Interviewer: The target is a FeoA-like domain-containing protein of the ferrous iron transport system, from Pseudomonadota.

Target sequence: MFGQQGLSHHVGHEPPTMSSPPVKGFPLMMADEGAHLRIVALHGGKGLTTRLTELGLNVGSEVRVLQRQGGGLLIARGESRIALGGGMAAKIQVAPLG

Starting nanobody, numbered sequentially along the chain: QVQLVESGGGLVQAGGSLRLSCAASGFTISTYIGHWYRQAPGKEREWVAAINASGGYTHYADSVKGRFTISRDNAKNTVYLQMNSLKPEDTAVYYCNVQRYFPGGPDIDYWGQGTQVTVSA

Structure prediction before any mutation:
């Protein structure tokens, strides 16, 4: 999941020397507590995607990280509070709200 | 002038330790996800470790778990990689990368120039 993007090697801050695909978001598991986020992608098979959809966690959903719990996260989606294991949280790509 | 500068690389014997630093200037690193990558000669760059912006969560490649520790000191605008129990297979140029995602804008990432780590048998 991490670090699988196109790379241009640069000394300090330099323009890229070759085109790379834009990185779309980061894993929810990497978010800080209190972050307000929008889901931009789900990385998993049909079973995981179905389960996330049943929890109301779809591309476009807005979530807030409430706290880390053991190896996972407690998040808010609207008034609902959802406990996610680390494996599920790692497969949800998010970006800051804006 | 935005810049990431790695330091702390060098030559070390197998079993030894090194601590890499990645100091940022021209911007504040505290809202960026930190990463270390490495690239051995003739090989593709590989991801080594990641740390979230607050430092509350870290993750490692299987090849380095238990031996390497990523950390950060946001007051010093710096990310670190403590490398213990070094093996010849760890020989590579080590690169610091930091990433931040902005609402409505393009993703932003910066790379350092790299620091050489050489582990002799």
């Amino acid at each position: 999941m991490f670090g699988q993007q196109g790379l241009s090697h640069h000394v300090g801050h330099e323009p890229p020397t070759m085109s790379s695909p834009p990185v779309k978001g980061f894993p929810l598991m990497m978010a800080d507590e209190g972050a307000h986020l929008r889901i931009v992608a789900l990385h998993g098979g049909k079973g995981l995607t179905t389960r996330l959809t049943e929890l109301g966690l779809n591309v476009g959903s807005e979530v807030r990280v409430l706290q880390r719990q053991g190896g996972g996260l407690l998040i808010a989606r609207g008034e609902s509070r959802i406990a996610l294991g680390g494996g599920m949280a790692a497969k949800i790509q998010v970006a800051p709200l804006g | 002038q935005v810049q990431l500068v790695e330091s702390g690389g060098g030559l070390v014997q197998a079993g030894g330790s090194l601590r890499l630093s990645c100091a940022a200037s021209g911007f504040t690193i505290s809202t960026y996800i930190g990463h270390w990558y490495r690239q051995a000669p003739g090989k593709e760059r590989e991801w080594v470790a990641a740390i979230n912006a607050s430092g509350g969560y870290t993750h490692y490649a299987d090849s380095v778990k238990g031996r390497f520790t990523i950390s950060r000191d946001n007051a010093k605008n710096t990310v670190y990689l403590q490398m213990n129990s070094l093996k010849p297979e760890d020989t590579a140029v080590y690169y610091c990368n930091v990433q931040r995602y902005f609402p409505g804008g393009p993703d932003i990432d910066y790379w350092g120039q790299g620091t050489q780590v050489t582990v002799s048998a």

Designer: All structures and binding changes here come from computational predictions, not from laboratory measurements.

Interviewer: What does Q99S do, in the binder's CDR3?

Designer: It is predicted to destabilize the complex severely. Q99 only brushes the target's Q5, yet with the shorter serine the binder has no reliable placement. So faint a contact doesn't explain so large a loss.

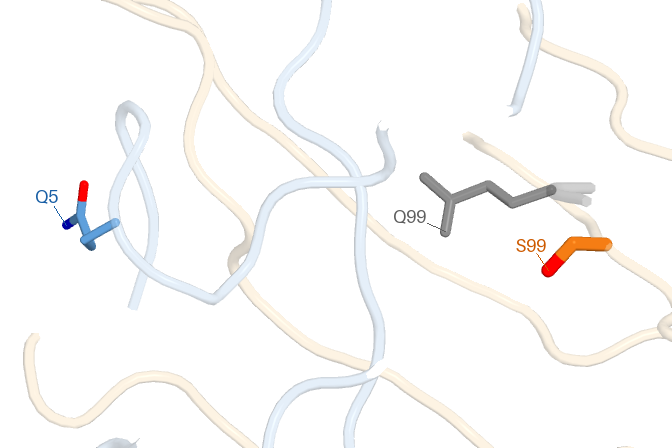
Q99S near the target's Q5, with the old side chain in gray, the new one in orange and target residues in blue. These views use one predicted model apiece and draw its polar contacts as dashes; a bond that most other predictions lack is treated as absent in the text.

Interviewer: And Y101R, in the same loop?

Designer: That variant comes out far behind in the prediction. Y101 hydrogen bonds to the backbone of the target's G25 and rests against G25, F26 and P96. With arginine, the binding mode becomes uncertain. A flexible, charged chain is probably a poor substitute for a flat ring on this largely nonpolar patch.

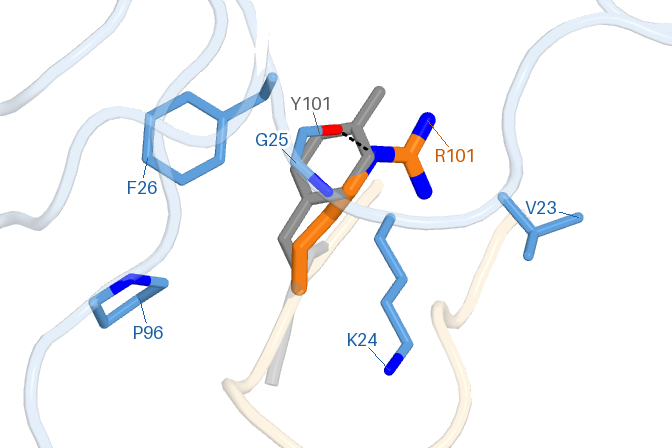
Y101R with the target's V23, K24, G25, F26 and P96.

Interviewer: How does Y57M fare in CDR2?

Designer: It underperforms badly in silico. The tyrosine lies against the target's M29 and M30, in a helix, and R68, on a strand. Methionine leaves no dependable pose, which suggests that being hydrophobic is not enough. A broad aromatic face can suit both the methionines and an arginine.

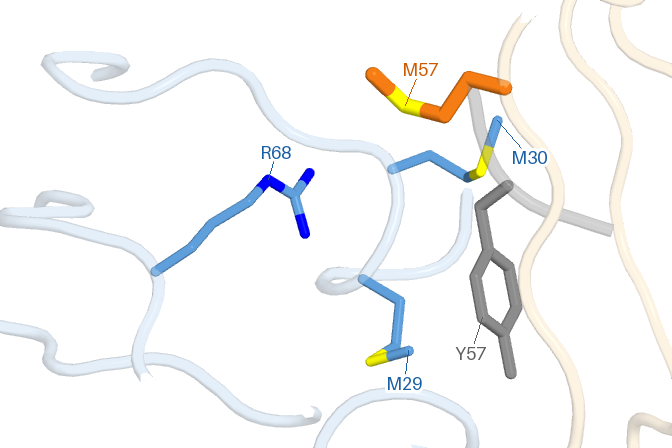
Y57M with the target's M29, M30 and R68.

Interviewer: What about N97R, at the base of CDR3?

Designer: The prediction is essentially unchanged. N97 has no consistent contact with the target, and the longer arginine just grazes the target's F2 as the binder shifts. The extra reach seems to add little, so the starting design remains the reference.

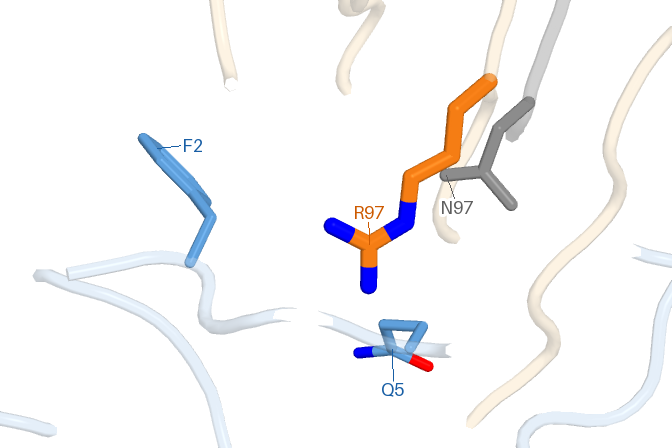
N97R with the target's F2 and Q5.

Interviewer: What happens with N52V in CDR2?

Designer: A large destabilization of the complex is predicted. N52 sits against the target's M30 and hydrogen bonds to D32. Valine is similar in size, but its side chain cannot donate a hydrogen bond, and the variant finds no convincing pose. I infer that D32 needs a polar partner here.

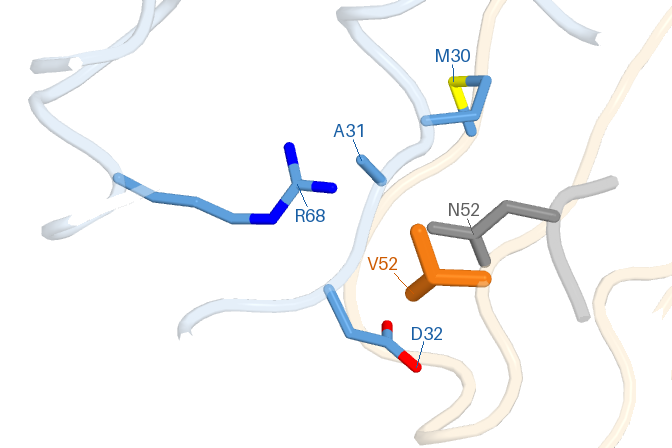
N52V with the target's M30, A31, D32 and R68.

Interviewer: And G56Q, further along CDR2?

Designer: It comes out about level with the reference. G56 has only a glancing contact with the target's R68. In a shifted pose, glutamine skims both R68 and E33. There is apparently room for a side chain, but this one makes no firm interaction and is not kept.

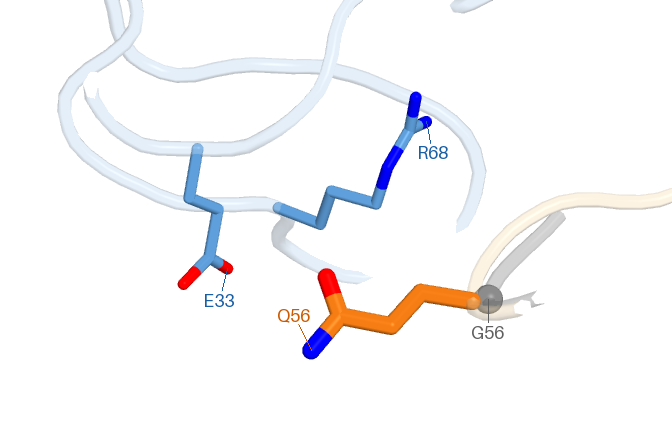
G56Q with the target's E33 and R68.

Interviewer: What does I51Y do, at the start of CDR2?

Designer: This one falls behind in the prediction. I51 hardly touches the target's M30, and with tyrosine the binder's placement is unclear. That contact says little about the cause. In nanobodies this position usually points into the fold, so a bulky ring might disturb the loop's footing.

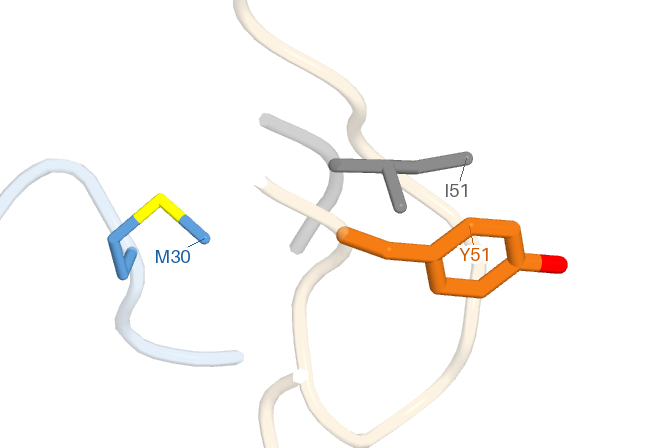
I51Y with the target's M30.

Interviewer: How about G56S?

Designer: It outperforms the reference in silico. The pose adjusts, and where glycine merely brushed the target's R68, serine forms a hydrogen bond with it. A short hydroxyl side chain seems well placed to accept that bond, which glutamine did not make. The G56S variant becomes the reference.

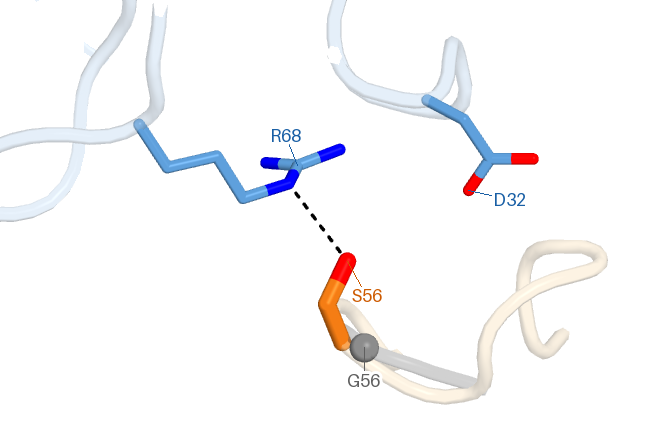
G56S with the target's D32 and R68.

Interviewer: And if that serine then changes, as S56M?

Designer: The variant comes out far behind in the prediction. Methionine removes the hydroxyl that bonds to the target's R68, and no trustworthy pose emerges. Glycine and glutamine were tolerated without that bond, and glutamine is long too, so neither the lost bond nor length is the whole story. A greasy chain may simply suit these charged surroundings poorly.

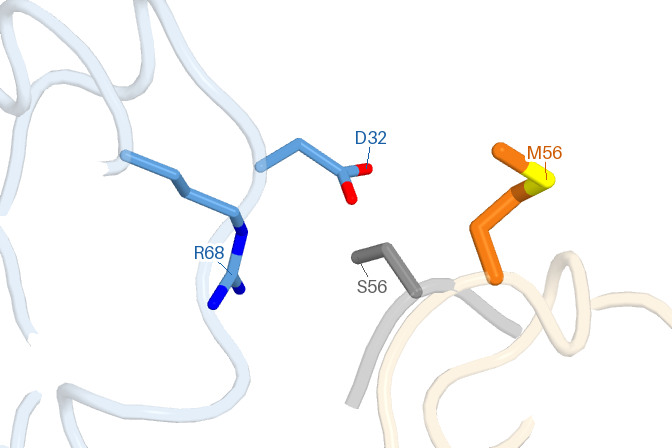
S56M with the target's D32 and R68.

Interviewer: Back in CDR3, what is the result of Y101P?

Designer: It underperforms the reference in silico. The binder shifts, and proline still rests on the target's F26, but the hydrogen bond to G25 and the packing against G25 and P96 are gone. Its small nonpolar ring appears to do only part of the tyrosine's job.

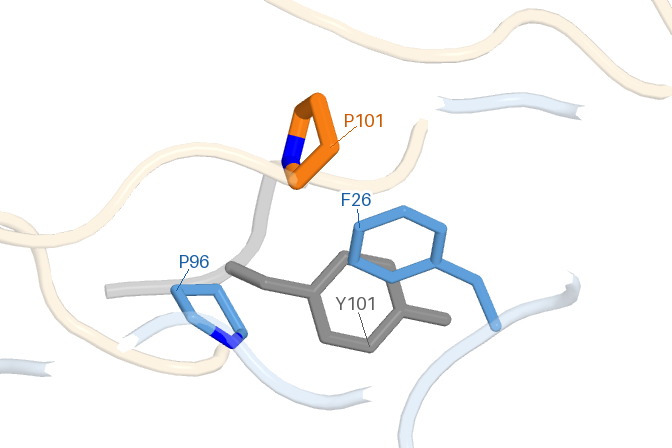
Y101P with the target's F26 and P96, the old binder laid onto the new pose.

Interviewer: What about N52I?

Designer: The complex is predicted to be strongly destabilized. In this reference, N52 hydrogen bonds to the backbone of the target's M30 as well as to D32, and it still leans on M30. Isoleucine leaves the pose unresolved, as valine did. Both are branched and nonpolar, which supports the idea that the amide's hydrogen bonding matters here.

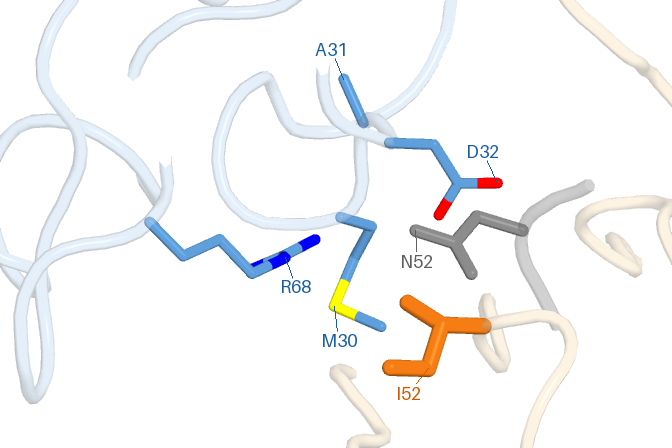
N52I with the target's M30, A31, D32 and R68.

Interviewer: How does Y101R behave now that S56 is present?

Designer: Again it trails far behind in the prediction. The tyrosine still bonds to the target's G25 backbone and covers G25, F26 and P96, while arginine gives no credible binding mode. The added bond in CDR2 evidently cannot make up for this change in CDR3.

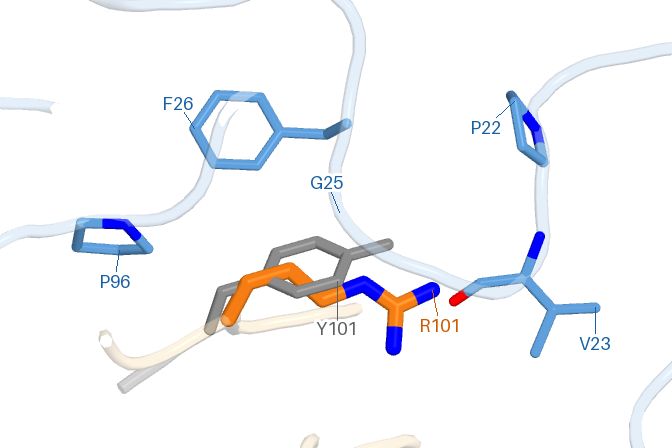
Y101R laid onto the earlier design's pose, with the target's P22, V23, G25, F26 and P96.

Interviewer: And D109L, near the end of CDR3?

Designer: It makes no real difference in silico. D109 has no lasting contact with the target, and leucine only grazes the target's E14 in a shifted pose. The position seems too peripheral for trading a charge for a hydrophobic group to matter. The reference keeps D109.

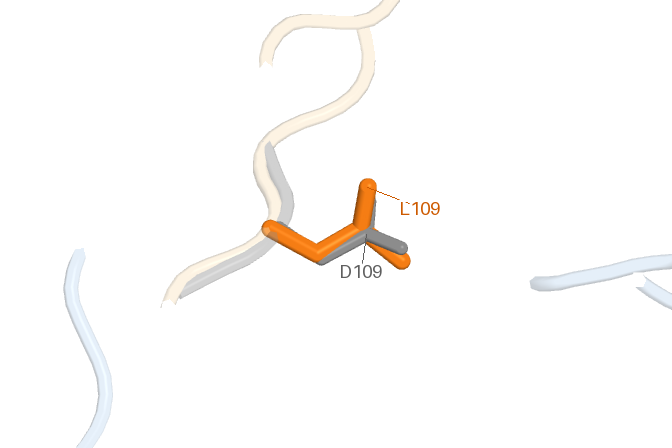
D109L with the old binder laid onto the new pose and no target residue close enough to be drawn.

Interviewer: What does Y57R do?

Designer: It is predicted to destabilize the complex by a wide margin. The ring that lies across the target's M29, M30 and R68 is lost, and the binder no longer settles into a clear position. Arginine could also repel R68. Since uncharged methionine fares badly too, the missing ring is the simpler explanation.

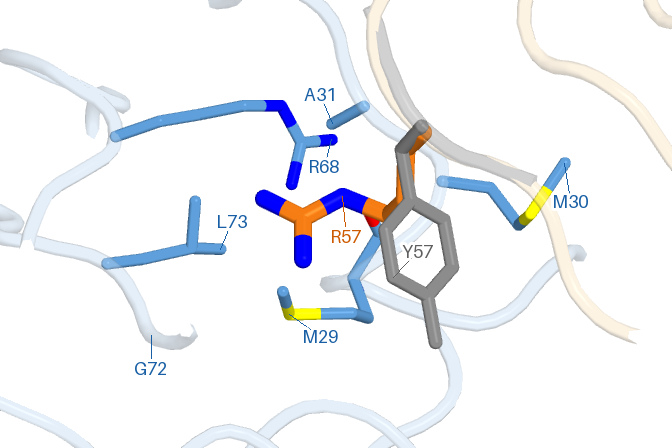
Y57R laid onto the earlier design's pose, with the target's M29, M30, A31, R68, G72 and L73.

Interviewer: What about P103L in CDR3?

Designer: The variant and the reference come out roughly even. Proline nestles against P96, L97 and G98 at the target's C-terminus. With leucine the pose moves, the side chain meets the target's R38 and A95 instead, and the binder's framework residue W47 gains contact with the target's G3. It looks like an even exchange of packing, and P103 stays.

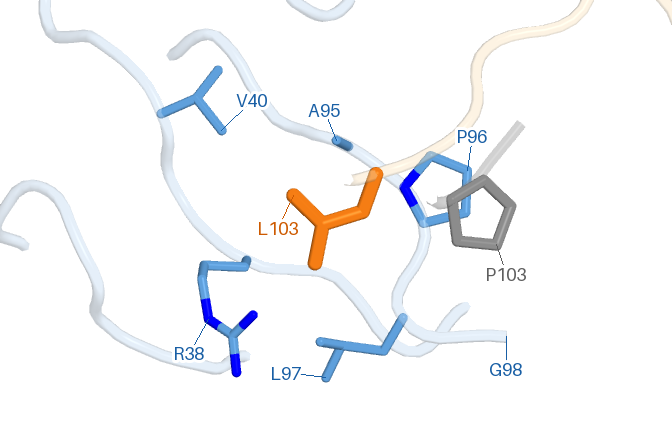
P103L with the target's R38, V40, A95, P96, L97 and G98.

Interviewer: Turning to CDR1, how does I33M fare?

Designer: It is predicted to stabilize the complex. Both side chains lie against the target's F26 and M30, but unbranched methionine is more flexible and may fit that nonpolar surface more closely. The pose also shifts, bringing the binder's W47 against the target's G3 and its H59 against F2, so the benefit may be partly indirect. The new reference carries M33 and S56.

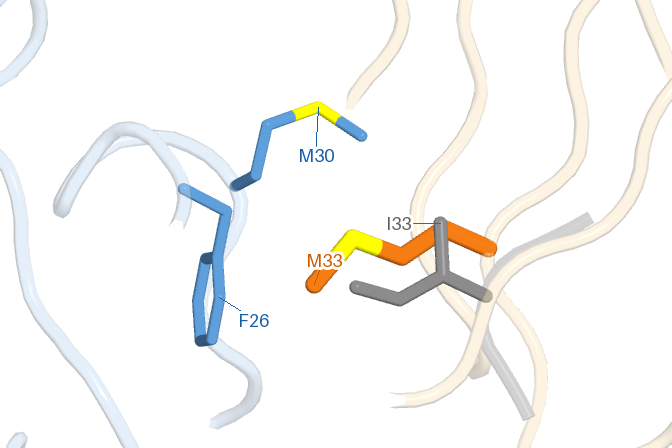
I33M with the target's F26 and M30.

Interviewer: And A53R, in CDR2?

Designer: It comes out behind in the prediction. Alanine only brushes the target's D32, whereas arginine forms a salt bridge with it. But the binder moves, W47 loses the target's F2 and G3, and H59 loses F2. The new charge pair may not repay the lost packing, especially as D32 already has hydrogen bonding partners. A53 is retained.

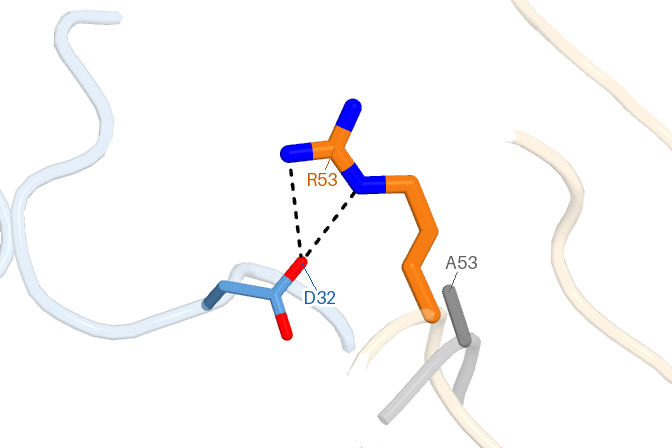
A53R with the target's D32.

Interviewer: What does G104T do in CDR3?

Designer: It outperforms the reference in silico by a large margin, and it is carried forward. The pose shifts, but neither glycine nor threonine holds a steady contact with the target, so direct interactions don't explain the gain. Threonine allows fewer backbone conformations than glycine and might steady the loop in a useful shape, though that is conjecture.

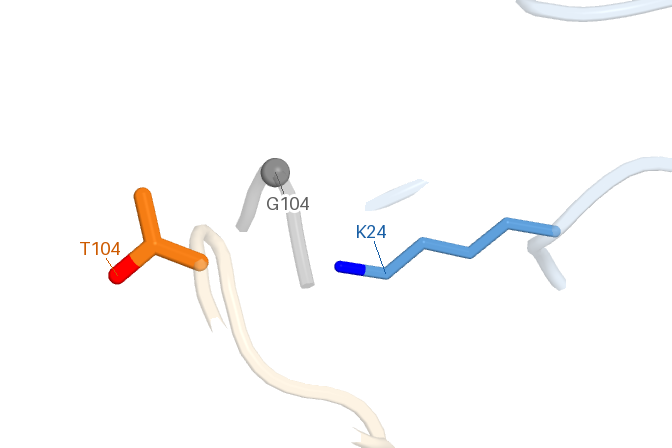
G104T with the target's K24.

Interviewer: Which design is best overall?

Designer: The one combining I33M, G56S and G104T. It comes out far ahead of the starting nanobody, and its interface is predicted with confidence.

Its sequence is: QVQLVESGGGLVQAGGSLRLSCAASGFTISTYMGHWYRQAPGKEREWVAAINASGSYTHYADSVKGRFTISRDNAKNTVYLQMNSLKPEDTAVYYCNVQRYFPTGPDIDYWGQGTQVTVSA

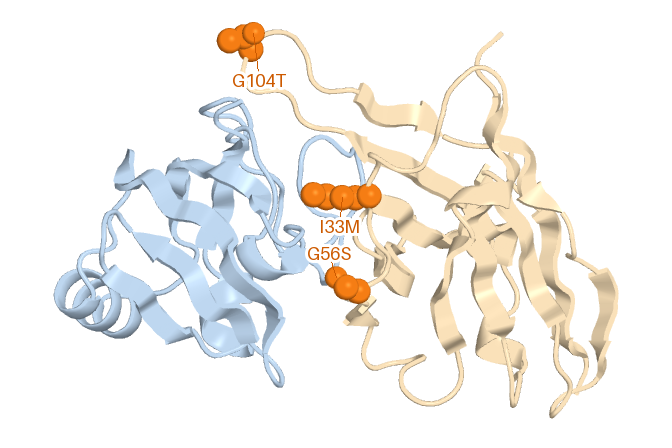
The whole final complex, with the target in pale blue, the binder in pale orange and the side chains that differ from the start as orange spheres.

Interviewer: So what does this target want from a binder?

Designer: The predictions favor nonpolar cover for the target's F26, M29, M30 and P96, with polar partners alongside. On the binder, that means tyrosine at 101, which packs against F26 and P96 and bonds to the G25 backbone, and tyrosine at 57, across M29, M30 and R68. Methionine is preferred to isoleucine at 33, against F26 and M30. A50 also meets M30, while P103 lies on the target's C-terminal end, though leucine is tolerated there.

The polar contacts favor short side chains in CDR2: the binder's N52 and S54 hydrogen bond to the target's D32, and S56 to R68. In the final model, CDR3 also engages the target's K24 through a backbone hydrogen bond from F102 and a salt bridge from D107, although no variant tests those residues. Threonine is strongly favored over glycine at 104, despite making no steady contact.

The predictions argue against replacing either tyrosine, putting branched hydrophobic residues at 52 or methionine at 56, enlarging I51 to tyrosine, or shortening Q99 to serine. They also disfavor arginine at 53, where a new salt bridge comes with a loss of packing elsewhere.